A glutamate at the end of a helix, its negative charge open to solvent, is the landmark of this site. It belongs to a DsrE/DsrF-like family protein from Haloglomus, and the sequence shown may be only one domain of it. The binder is a nanobody, numbered sequentially along its chain.

Target: MADVAIIIMAGLETEADHARLYNGLDAAVSLSESVTDNVRLVFDGAGVRWIPQLEDPDHEFHSLYREVADIAACEDCARNLGVADEVGEAEGVRILRTRDDYTSVISLVRDDYEVITY

Starting binder: QVQLVESGGGSVQAGGSLRLSCAASGYTSSINTMAWFRQAPGKGDERVAVIIVRSGRSNYADSVKGRFTISQDNAKNTVYLQMNSLKPEDTALYYCASWSREKKGPGKINWGQGTQVTVSS

The predicted pose of the binder on its target:
């Protein structure tokens, strides 16, 4: 049994960014149905900009995104990148205010998470 | 919050079948995933079946694959575990869990109290 953190850091600019987002979401969904593993999906850095996109019901990955329960987003990143209001309004996305104990890579490693970044 | 109540446990001879139910109440619209766990005497918890509520996608532990089936009735906010071809090693306390999307804190796991299943040879 593993605790896995999937961290989406990819931006929105390139085909590679979009592929990384999809692969990260797909991994998170596969882990959400795992009988042995738990998953935490974190939008960090430029990745926070995906939340307003994925919250659109017409986005091609909206349904996939909605299949993951434990989702969190960096508040400072959202503020710095101009999406704080959208991220704050997102249903079921936990806001990580300041350096609590949740999204820091050091915290995750210390807590024995397998950390995979996209 | 979400409350979970299991039912359907009991005693059965090996080779028999039982169907467990887990009824959810409270803020059930937030439930993303449900699962059945079991705890046998002297052993740790084992997650035996998982279902993603939105899609119906499901998965099973190797120990029960092909014998157990998880299903859902979303109109009743209930998941079921159909257990066929039961074996003495399936004897355990069975309990359900749910994961919900929540704005506050990490995604919370809600636990039921459990229902006992006893399989005699």
């Amino acid at each position: 049994m593993a605790d896995v953190a999937i961290i989406i850091m990819a931006g929105l600019e390139t085909e590679a960014d979009h592929a990384r987002l999809y692969n990260g979401l797909d991994a998170a969904v596969s882990l959400s149905e795992s009988v042995t593993d738990n998953v935490r999906l974190v939008f960090d850095g430029a990745g926070v900009r995906w939340i307003p996109q994925l919250e659109d019901p017409d986005h091609e990955f909206h349904s996939l995104y909605r299949e993951v329960a434990d989702i969190a987003a960096c508040e400072d990143c959202a503020r710095n990148l101009g999406v704080a209001d959208e991220v704050g309004e997102a249903e079921g996305v936990r806001i990580l205010r300041t350096r609590d104990d949740y999204t820091s890579v050091i915290s995750l490693v210390r807590d024995d998470y397998e950390v995979i970044t996209y | 919050q979400v409350q979970l109540v299991e039912s359907g446990g009991g005693s059965v001879q090996a080779g028999g079948s039982l169907r467990l139910s887990c009824a959810a109440s409270g803020y059930t619209s937030s439930i993303n995933t449900m699962a059945w766990f079991r705890q046998a005497p002297g052993k740790g918890d084992e997650r035996v079946a998982v279902i993603i509520v939105r899609s119906g996608r499901s998965n099973y532990a190797d120990s029960v694959k092909g014998r157990f089936t998880i299903s859902q009735d979303n109109a009743k906010n209930t998941v079921y575990l159909q257990m066929n071809s039961l074996k003495p090693e399936d004897t355990a306390l069975y309990y359900c869990a749910s994961w919900s999307r929540e704005k506050k804190g990490p995604g919370k796991i809600n636990w039921g109290q459990g229902t006992q299943v006893t399989v005699s040879s």

The glutamate is the target's E33. In the starting binder, R57 in CDR2 forms a salt bridge with it, while V50 and I52 pack nearby. Framework R47 reaches the backbone of the target's S34 and D37. On the other side of the site, CDR1 N32 and CDR3 R101 hydrogen-bond to the backbone around the target's R66, and K103 does so near A90. Every structure and outcome below is a model's computed view of the interface, not a laboratory measurement.

Each mutant is compared with the parent sequence, meaning the best design so far.

### K108L

K108 lies late in CDR3 and has no steady contact with the target. The mutation swaps its long, charged side chain for a greasy one. Would K108L likely compromise the hold of the binder on the target?

Unlikely; the hold would probably tighten, and L108 joins the parent sequence. The leucine now packs on the target's D70. A nonpolar side chain probably gains more than lysine by being partly buried against the protein surface here.

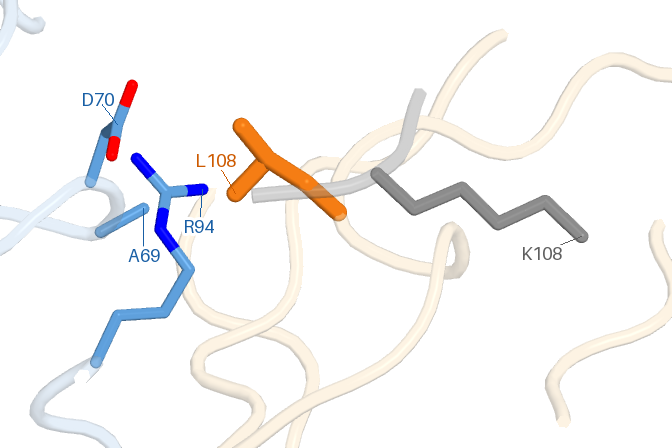
K108L, with the old side chain in gray, the new one in orange and the target's A69, D70 and R94 in blue. Throughout, dashed lines are the polar contacts of just the one model drawn; some don't hold up in repeat predictions, and the text doesn't count them.

### R101N

R101, in the middle of CDR3, hydrogen-bonds through its side chain to the backbone of the target's Y65 and V68. It also packs on R66, A69 and G92, although its positive charge sits close to that of R66. Asparagine is shorter and neutral. Any binding benefit from R101N?

None is predicted. It's a serious liability, and R101 stays. The model no longer places the binder with confidence, so there are no new contacts to read. Asparagine is probably too short to replace all that the arginine touches.

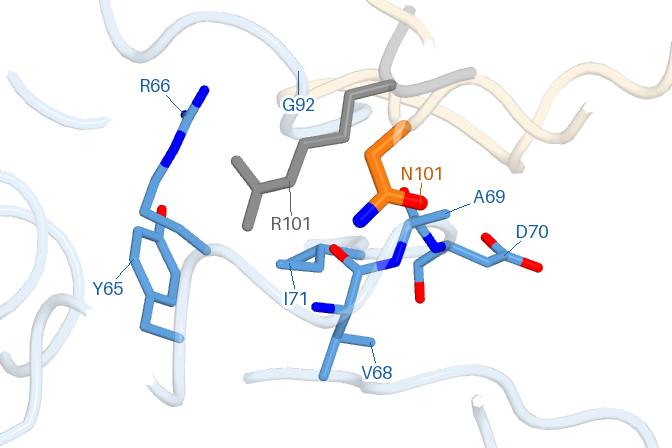
R101N laid onto the earlier design's pose, near the target's R66, V68, A69 and G92.

### N32M with W99L

Two mutations arrive together. N32, in CDR1, hydrogen-bonds to the backbone of the target's R66 and E67 and packs on A69. W99, early in CDR3, only grazes N38 and A69. Is binding lost with N32M and W99L?

Yes, binding is predicted to decline sharply, and the parent sequence is unchanged. The predicted complex loses its definition. Methionine cannot make asparagine's polar contacts, and leucine is smaller than tryptophan, but the pair does not show which change matters more.

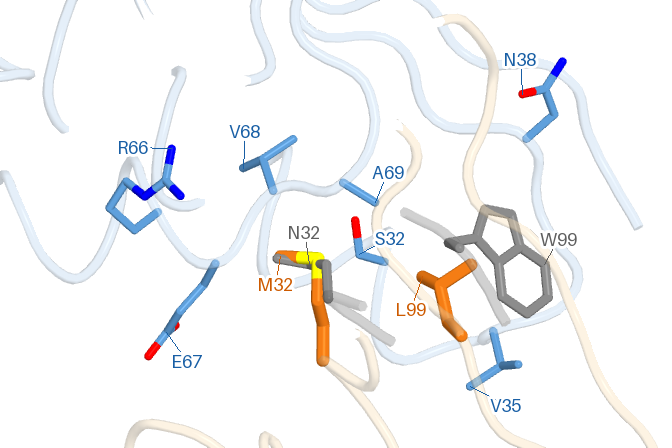
N32M and W99L beside the target's N38, R66, E67 and A69.

### R54K with K103R

Both mutations keep a positive charge. R54, in CDR2, packs on the target's R66 despite the like charge. K103, in CDR3, hydrogen-bonds to the backbone of V87, G88, A90 and V93 and packs on G88. Would one anticipate this mutant to bind the target less well than the parent sequence?

Yes, much weaker binding is anticipated, so R54 and K103 both remain. No dependable arrangement emerges from the model. Since charge is conserved at both positions, the shape of the side chains may matter, but the two effects cannot be separated here.

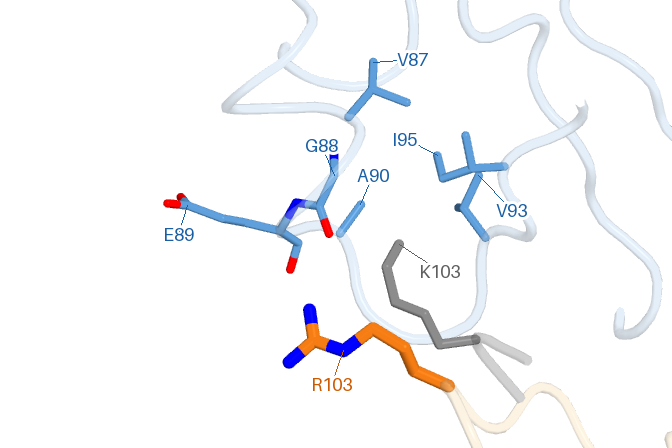
K103R laid onto the earlier design's pose, near the target's V87, G88, A90 and V93.

### S58D with N59E

These neighbors sit at the end of CDR2, facing the target's E33. S58 makes only slight contact with it, while the side chain of N59 hydrogen-bonds to its backbone. Both mutations introduce a negative charge. With this double mutant, does the binder become less sticky toward the target?

Yes, far less sticky, by prediction, and the parent sequence keeps S58 and N59. The interface can no longer be modelled with confidence. Two new acids close to the acidic E33 would probably be repelled, though the pair leaves each one's share unknown.

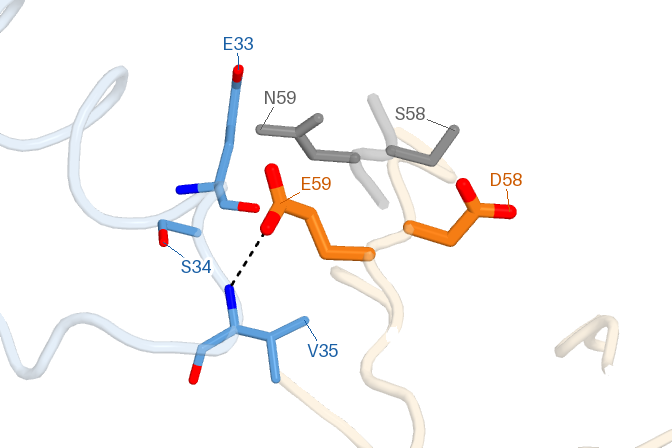
S58D and N59E near the target's E33, S34 and V35.

### V50A with I52L

V50 and I52 form the nonpolar center of CDR2. V50 packs on the target's E33 and V35, and I52 on S32, E33 and E67. One mutation trims a side chain; the other only changes its branching. Do V50A and I52L together reduce binding to the target?

Yes, they are predicted to reduce it greatly, and neither is kept. The model finds no reliable placement for the mutant. Alanine offers less surface for packing than valine, which may contribute, but the double mutant cannot assign the loss to either position.

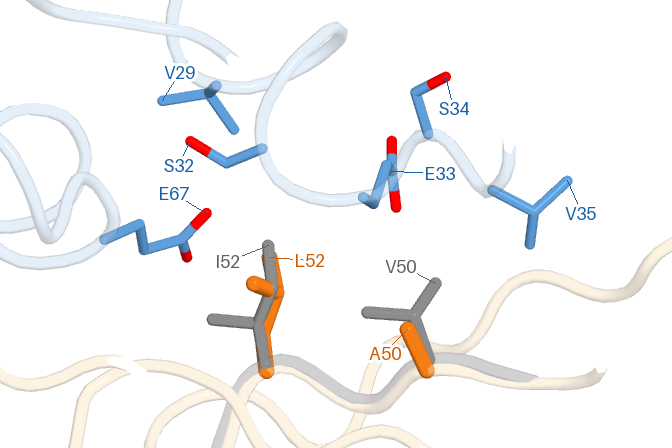
V50A and I52L laid onto the earlier design's pose, near the target's S32, E33, V35 and E67.

### N59R

Here N59 changes alone. Its side chain hydrogen-bonds to the backbone of the target's E33, and arginine would put a long, positive group beside that acid. Would N59R likely compromise the hold of the binder on the target?

Yes, likely compromising it badly; N59 stays. The binder's position becomes uncertain in the model. Opposite charge might have been expected to help next to E33, so charge alone does not account for the result. Arginine's extra length may simply fit poorly where asparagine sits.

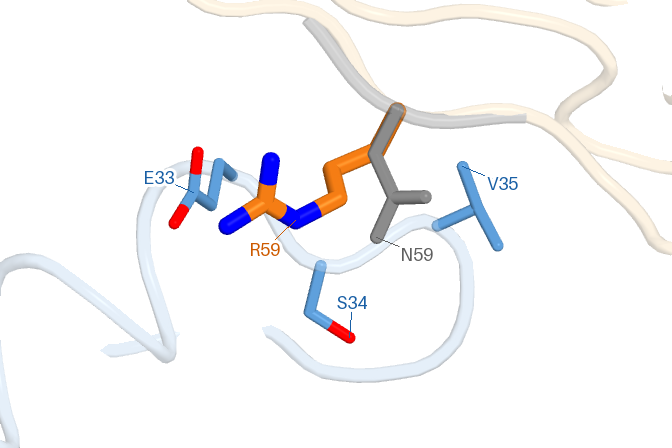
N59R laid onto the earlier design's pose, near the target's E33, S34 and V35.

### R57E

R57, also in CDR2, packs on the target's E33 and forms a salt bridge with it. The mutation reverses the binder's charge at this contact. Any binding benefit from R57E?

None; it's predicted to be a severe liability, and R57 is retained. The model cannot settle the complex. A glutamate facing E33 would give up the salt bridge and probably replace attraction with repulsion.

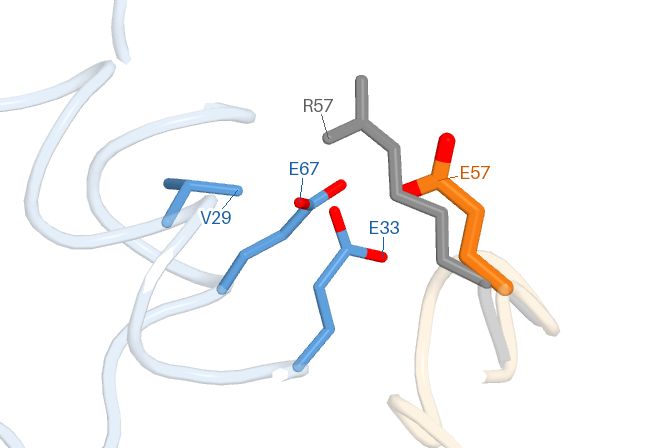
R57E laid onto the earlier design's pose, near the target's V29, E33 and E67.

### R101Y

Back at position 101, the parent sequence still has arginine, bonded to the backbone of the target's Y65 and V68 and packed on R66, A69 and G92. Tyrosine brings a bulky aromatic ring and no charge. Is binding lost with R101Y?

Yes, binding is predicted to decline heavily, and R101 remains. Again the pose is too uncertain to supply new contacts. The rigid ring probably cannot follow the path of arginine's long, flexible chain.

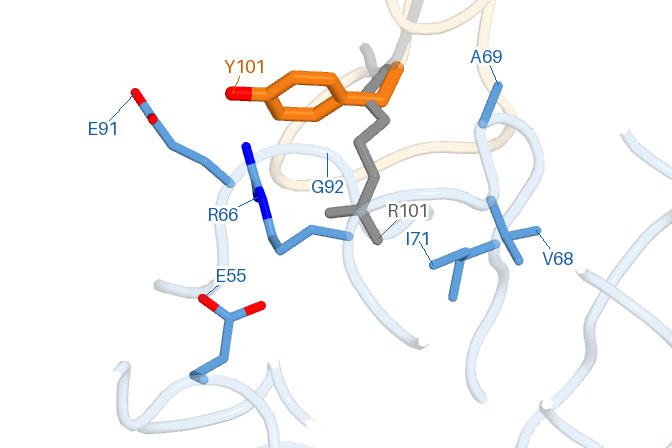
R101Y laid onto the earlier design's pose, near the target's R66, V68, A69 and G92.

### I52L with R101N

This mutant pairs two mutations already seen in other settings. I52 packs on the target's S32, E33 and E67, while R101 has the contacts just described. Would one anticipate the double mutant to bind the target less well than the parent sequence?

No; one would anticipate better binding, and both mutations are carried forward. L52 packs on the same three residues as isoleucine did. N101 keeps contact with A69 and G92 but loses the arginine's backbone bonds. Elsewhere, R54 gains a hydrogen bond to the backbone of R66, while N32 loses its bond to E67.

R101N alone fared far worse on this same parent sequence, so L52 appears to make N101 workable. I52L alone is untested, and the contacts do not explain why the pair succeeds.

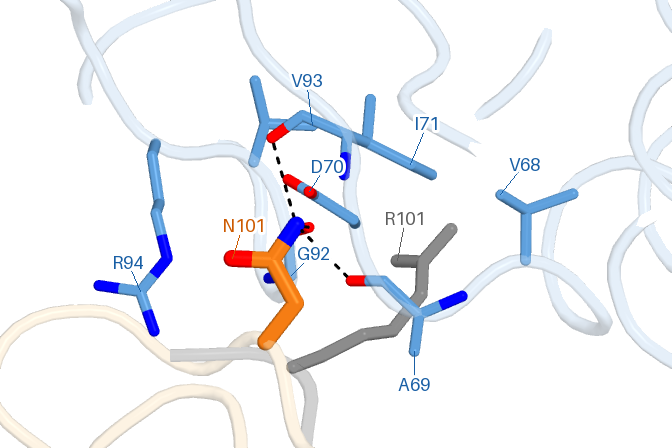
R101N as it sits in the double mutant, near the target's A69, D70, G92 and R94.

### S55K

S55, at the turn of CDR2, hydrogen-bonds through its small side chain to the target's E67. Lysine is much longer and carries a positive charge. With S55K, does the binder become less sticky toward the target?

Yes, much less sticky in the prediction, and S55 stays. No trustworthy pose remains. Lysine's charge should suit the acidic E67, so the more likely difficulty is size: a long side chain may not fit where serine does.

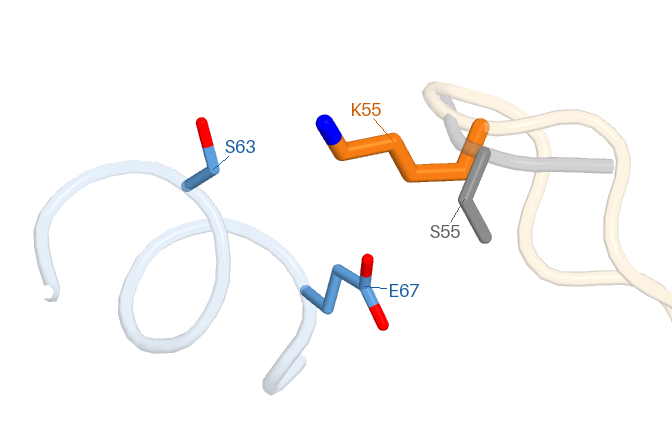
S55K near the target's S63 and E67.

### L108Q

L108 entered the parent sequence with the first mutant and now packs on the target's A69 and D70. Glutamine is similar in length but polar. Does L108Q reduce binding to the target?

Yes, it is predicted to reduce it, clearly though less drastically than many changes above; L108 is kept. Q108 finds no steady contact, although the backbone of S55 gains a hydrogen bond to E67. As with the original lysine, a polar side chain probably has less to gain from packing here.

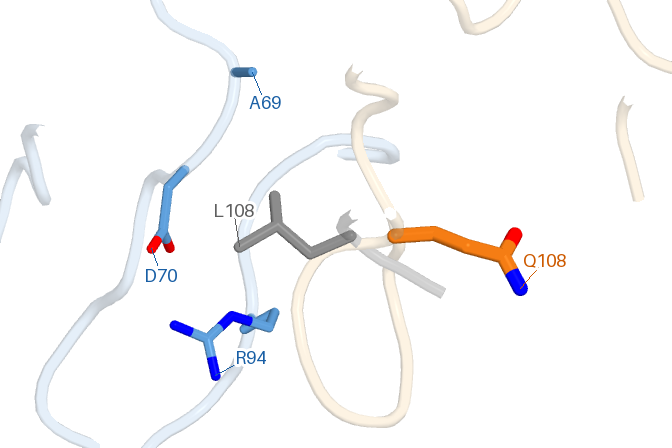
L108Q near the target's A69, D70 and R94.

### S55Y with G107V

S55 hydrogen-bonds to the target's E67, and G107, in CDR3, lies just within reach of R94. Both mutations add bulk. Would they likely compromise the hold of the binder on the target?

Yes, likely compromising it severely, so the parent sequence is unchanged. The model loses confidence in the complex. Tyrosine may be too large for the space serine occupies, and valine may restrict a loop that glycine leaves flexible, but the pair does not apportion the damage.

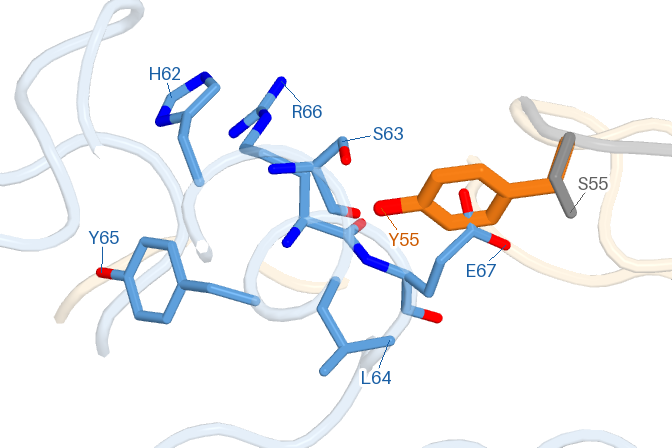
S55Y laid onto the earlier design's pose, near the target's L64, R66 and E67.

### N101Y

Position 101 now holds asparagine, which packs on the target's A69 and G92. The mutation tests tyrosine against this newer background, with L52 present. Any binding benefit from N101Y?

None; it's predicted to be a major liability, and N101 remains. Y101 packs on G92 but no longer on A69. N32 and R54 lose their hydrogen bonds to the backbone of R66, and L108 no longer packs on D70. K103 gains a backbone bond to I95, while K104 comes close to the like-charged R97. The bulky ring probably displaces its surroundings.

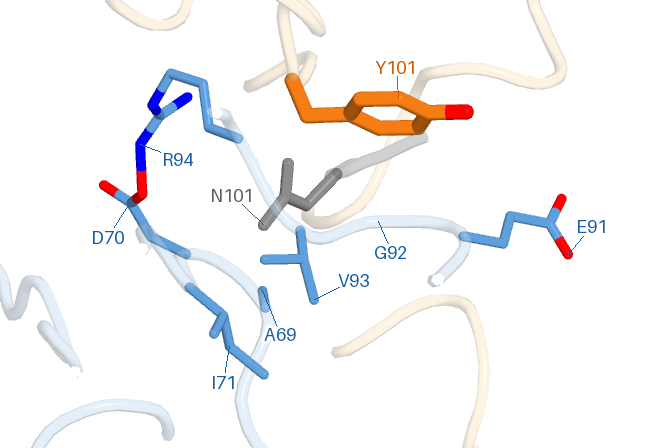
N101Y near the target's A69, D70, G92 and R94.

### S100D with N101G

S100 brushes against the target's A69 and R94, while its neighbor N101 packs on A69 and G92. One mutation adds a negative charge, and the other removes a side chain entirely. Is binding lost with S100D and N101G?

Yes, binding is predicted to decline steeply, and both original residues stay. The model offers no clear pose. Glycine cannot supply N101's side-chain packing, which may contribute, but the effect of S100D is not isolated.

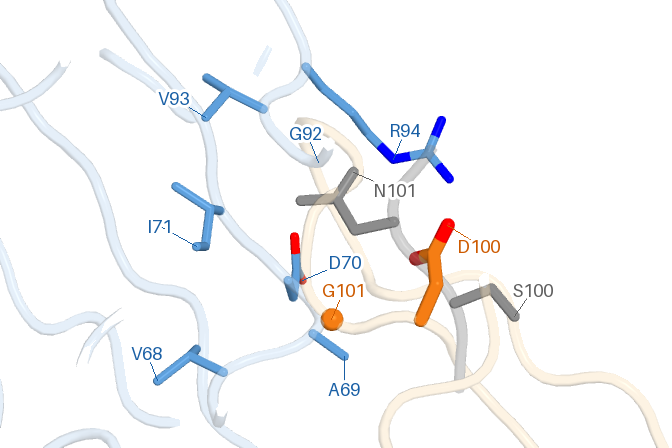
S100D and N101G laid onto the earlier design's pose, near the target's A69, G92 and R94.

### R54W

R54 hydrogen-bonds through its side chain to the backbone of the target's R66, with its charge close to that residue's own. Tryptophan is large, aromatic and neutral. Would one anticipate the R54W mutant to bind the target less well than the parent sequence?

No, comparable binding is anticipated. With no predicted gain, R54 stays in the parent sequence. W54 packs on R66 and E67, and the backbone of S55 gains a hydrogen bond to E67. The new aromatic packing probably offsets the lost polar contact.

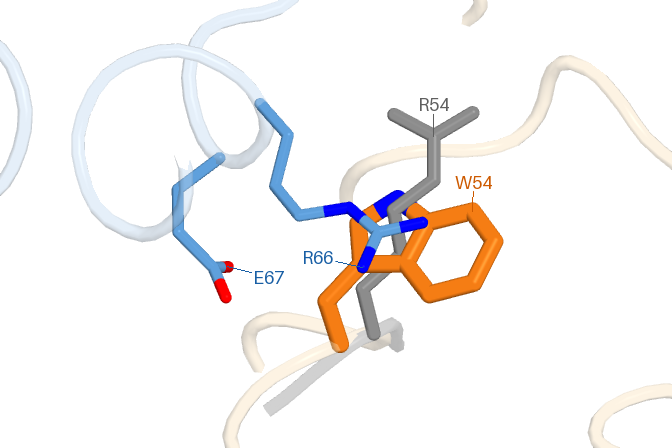
R54W near the target's R66 and E67.

### N32I

N32 hydrogen-bonds to the backbone of the target's R66 and V68 and packs on A69. Isoleucine must give up those polar bonds for a branched, nonpolar surface. With N32I, does the binder become less sticky toward the target?

No, it is predicted to become stickier, and I32 is carried forward. It packs on E67, V68 and A69, and the backbone of S55 gains a hydrogen bond to E67. The added nonpolar packing probably outweighs the lost side-chain bonds.

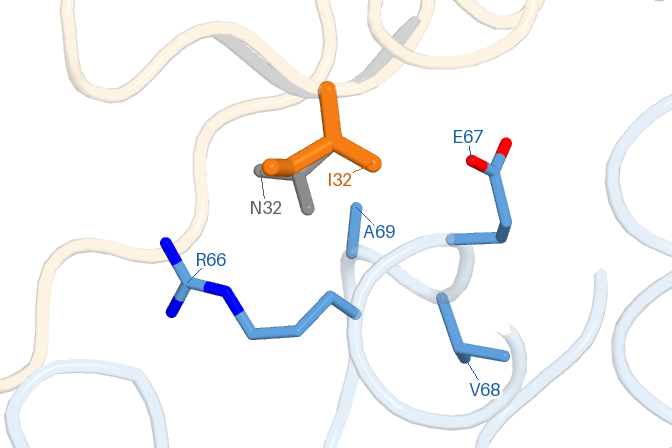
N32I near the target's R66, E67, V68 and A69.

### The best design

The last mutant is the overall best. It carries N32I, I52L, R101N and K108L, and is predicted to bind far better than the starting binder, with a confidently modelled interface.

Final binder: QVQLVESGGGSVQAGGSLRLSCAASGYTSSIITMAWFRQAPGKGDERVAVILVRSGRSNYADSVKGRFTISQDNAKNTVYLQMNSLKPEDTALYYCASWSNEKKGPGLINWGQGTQVTVSS

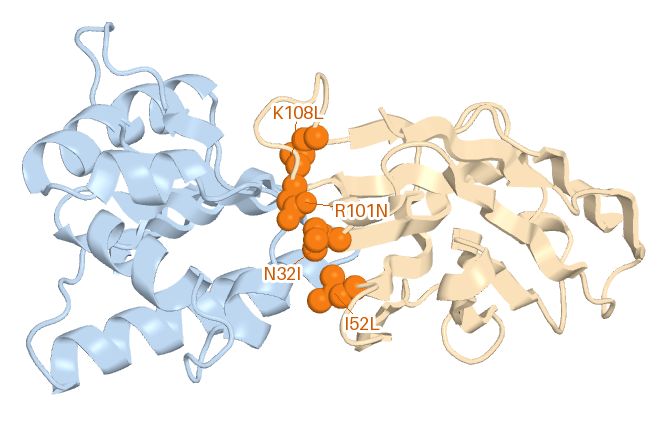
The whole final complex, with the target in pale blue, the binder in pale orange and the side chains that differ from the start as orange spheres.

### What this target wants from a binder

Around the target's E33, the predictions favor a positive charge at 57 and asparagine at 59. Reversing the charge at 57 is heavily penalized, as is arginine at 59; glutamate at 59 failed only alongside S58D. Nonpolar side chains at 50 and 52 pack beside this acid. Leucine works at 52 in the final background, whereas V50A has been seen only in a failed pair, so keeping valine is the cautious choice.

Near the target's E67, position 55 favors a small, polar serine. Lysine fails there alone, and tyrosine fails in a pair. Position 54 is more tolerant, since arginine and tryptophan are predicted to perform alike. K103 keeps several backbone contacts near A90, but its replacement by arginine was never tested alone.

Along the stretch from E67 to D70, nonpolar side chains are favored at 32 and 108. Isoleucine improves on asparagine at 32; methionine's failure there came with W99L, so it does not rule out other nonpolar choices. At 108, leucine is preferred to lysine or glutamine.

Position 101 depends on its background. Asparagine is favored with leucine at 52 but not with isoleucine, and tyrosine fares badly with either. Here, a mutation is best judged together with its neighbors.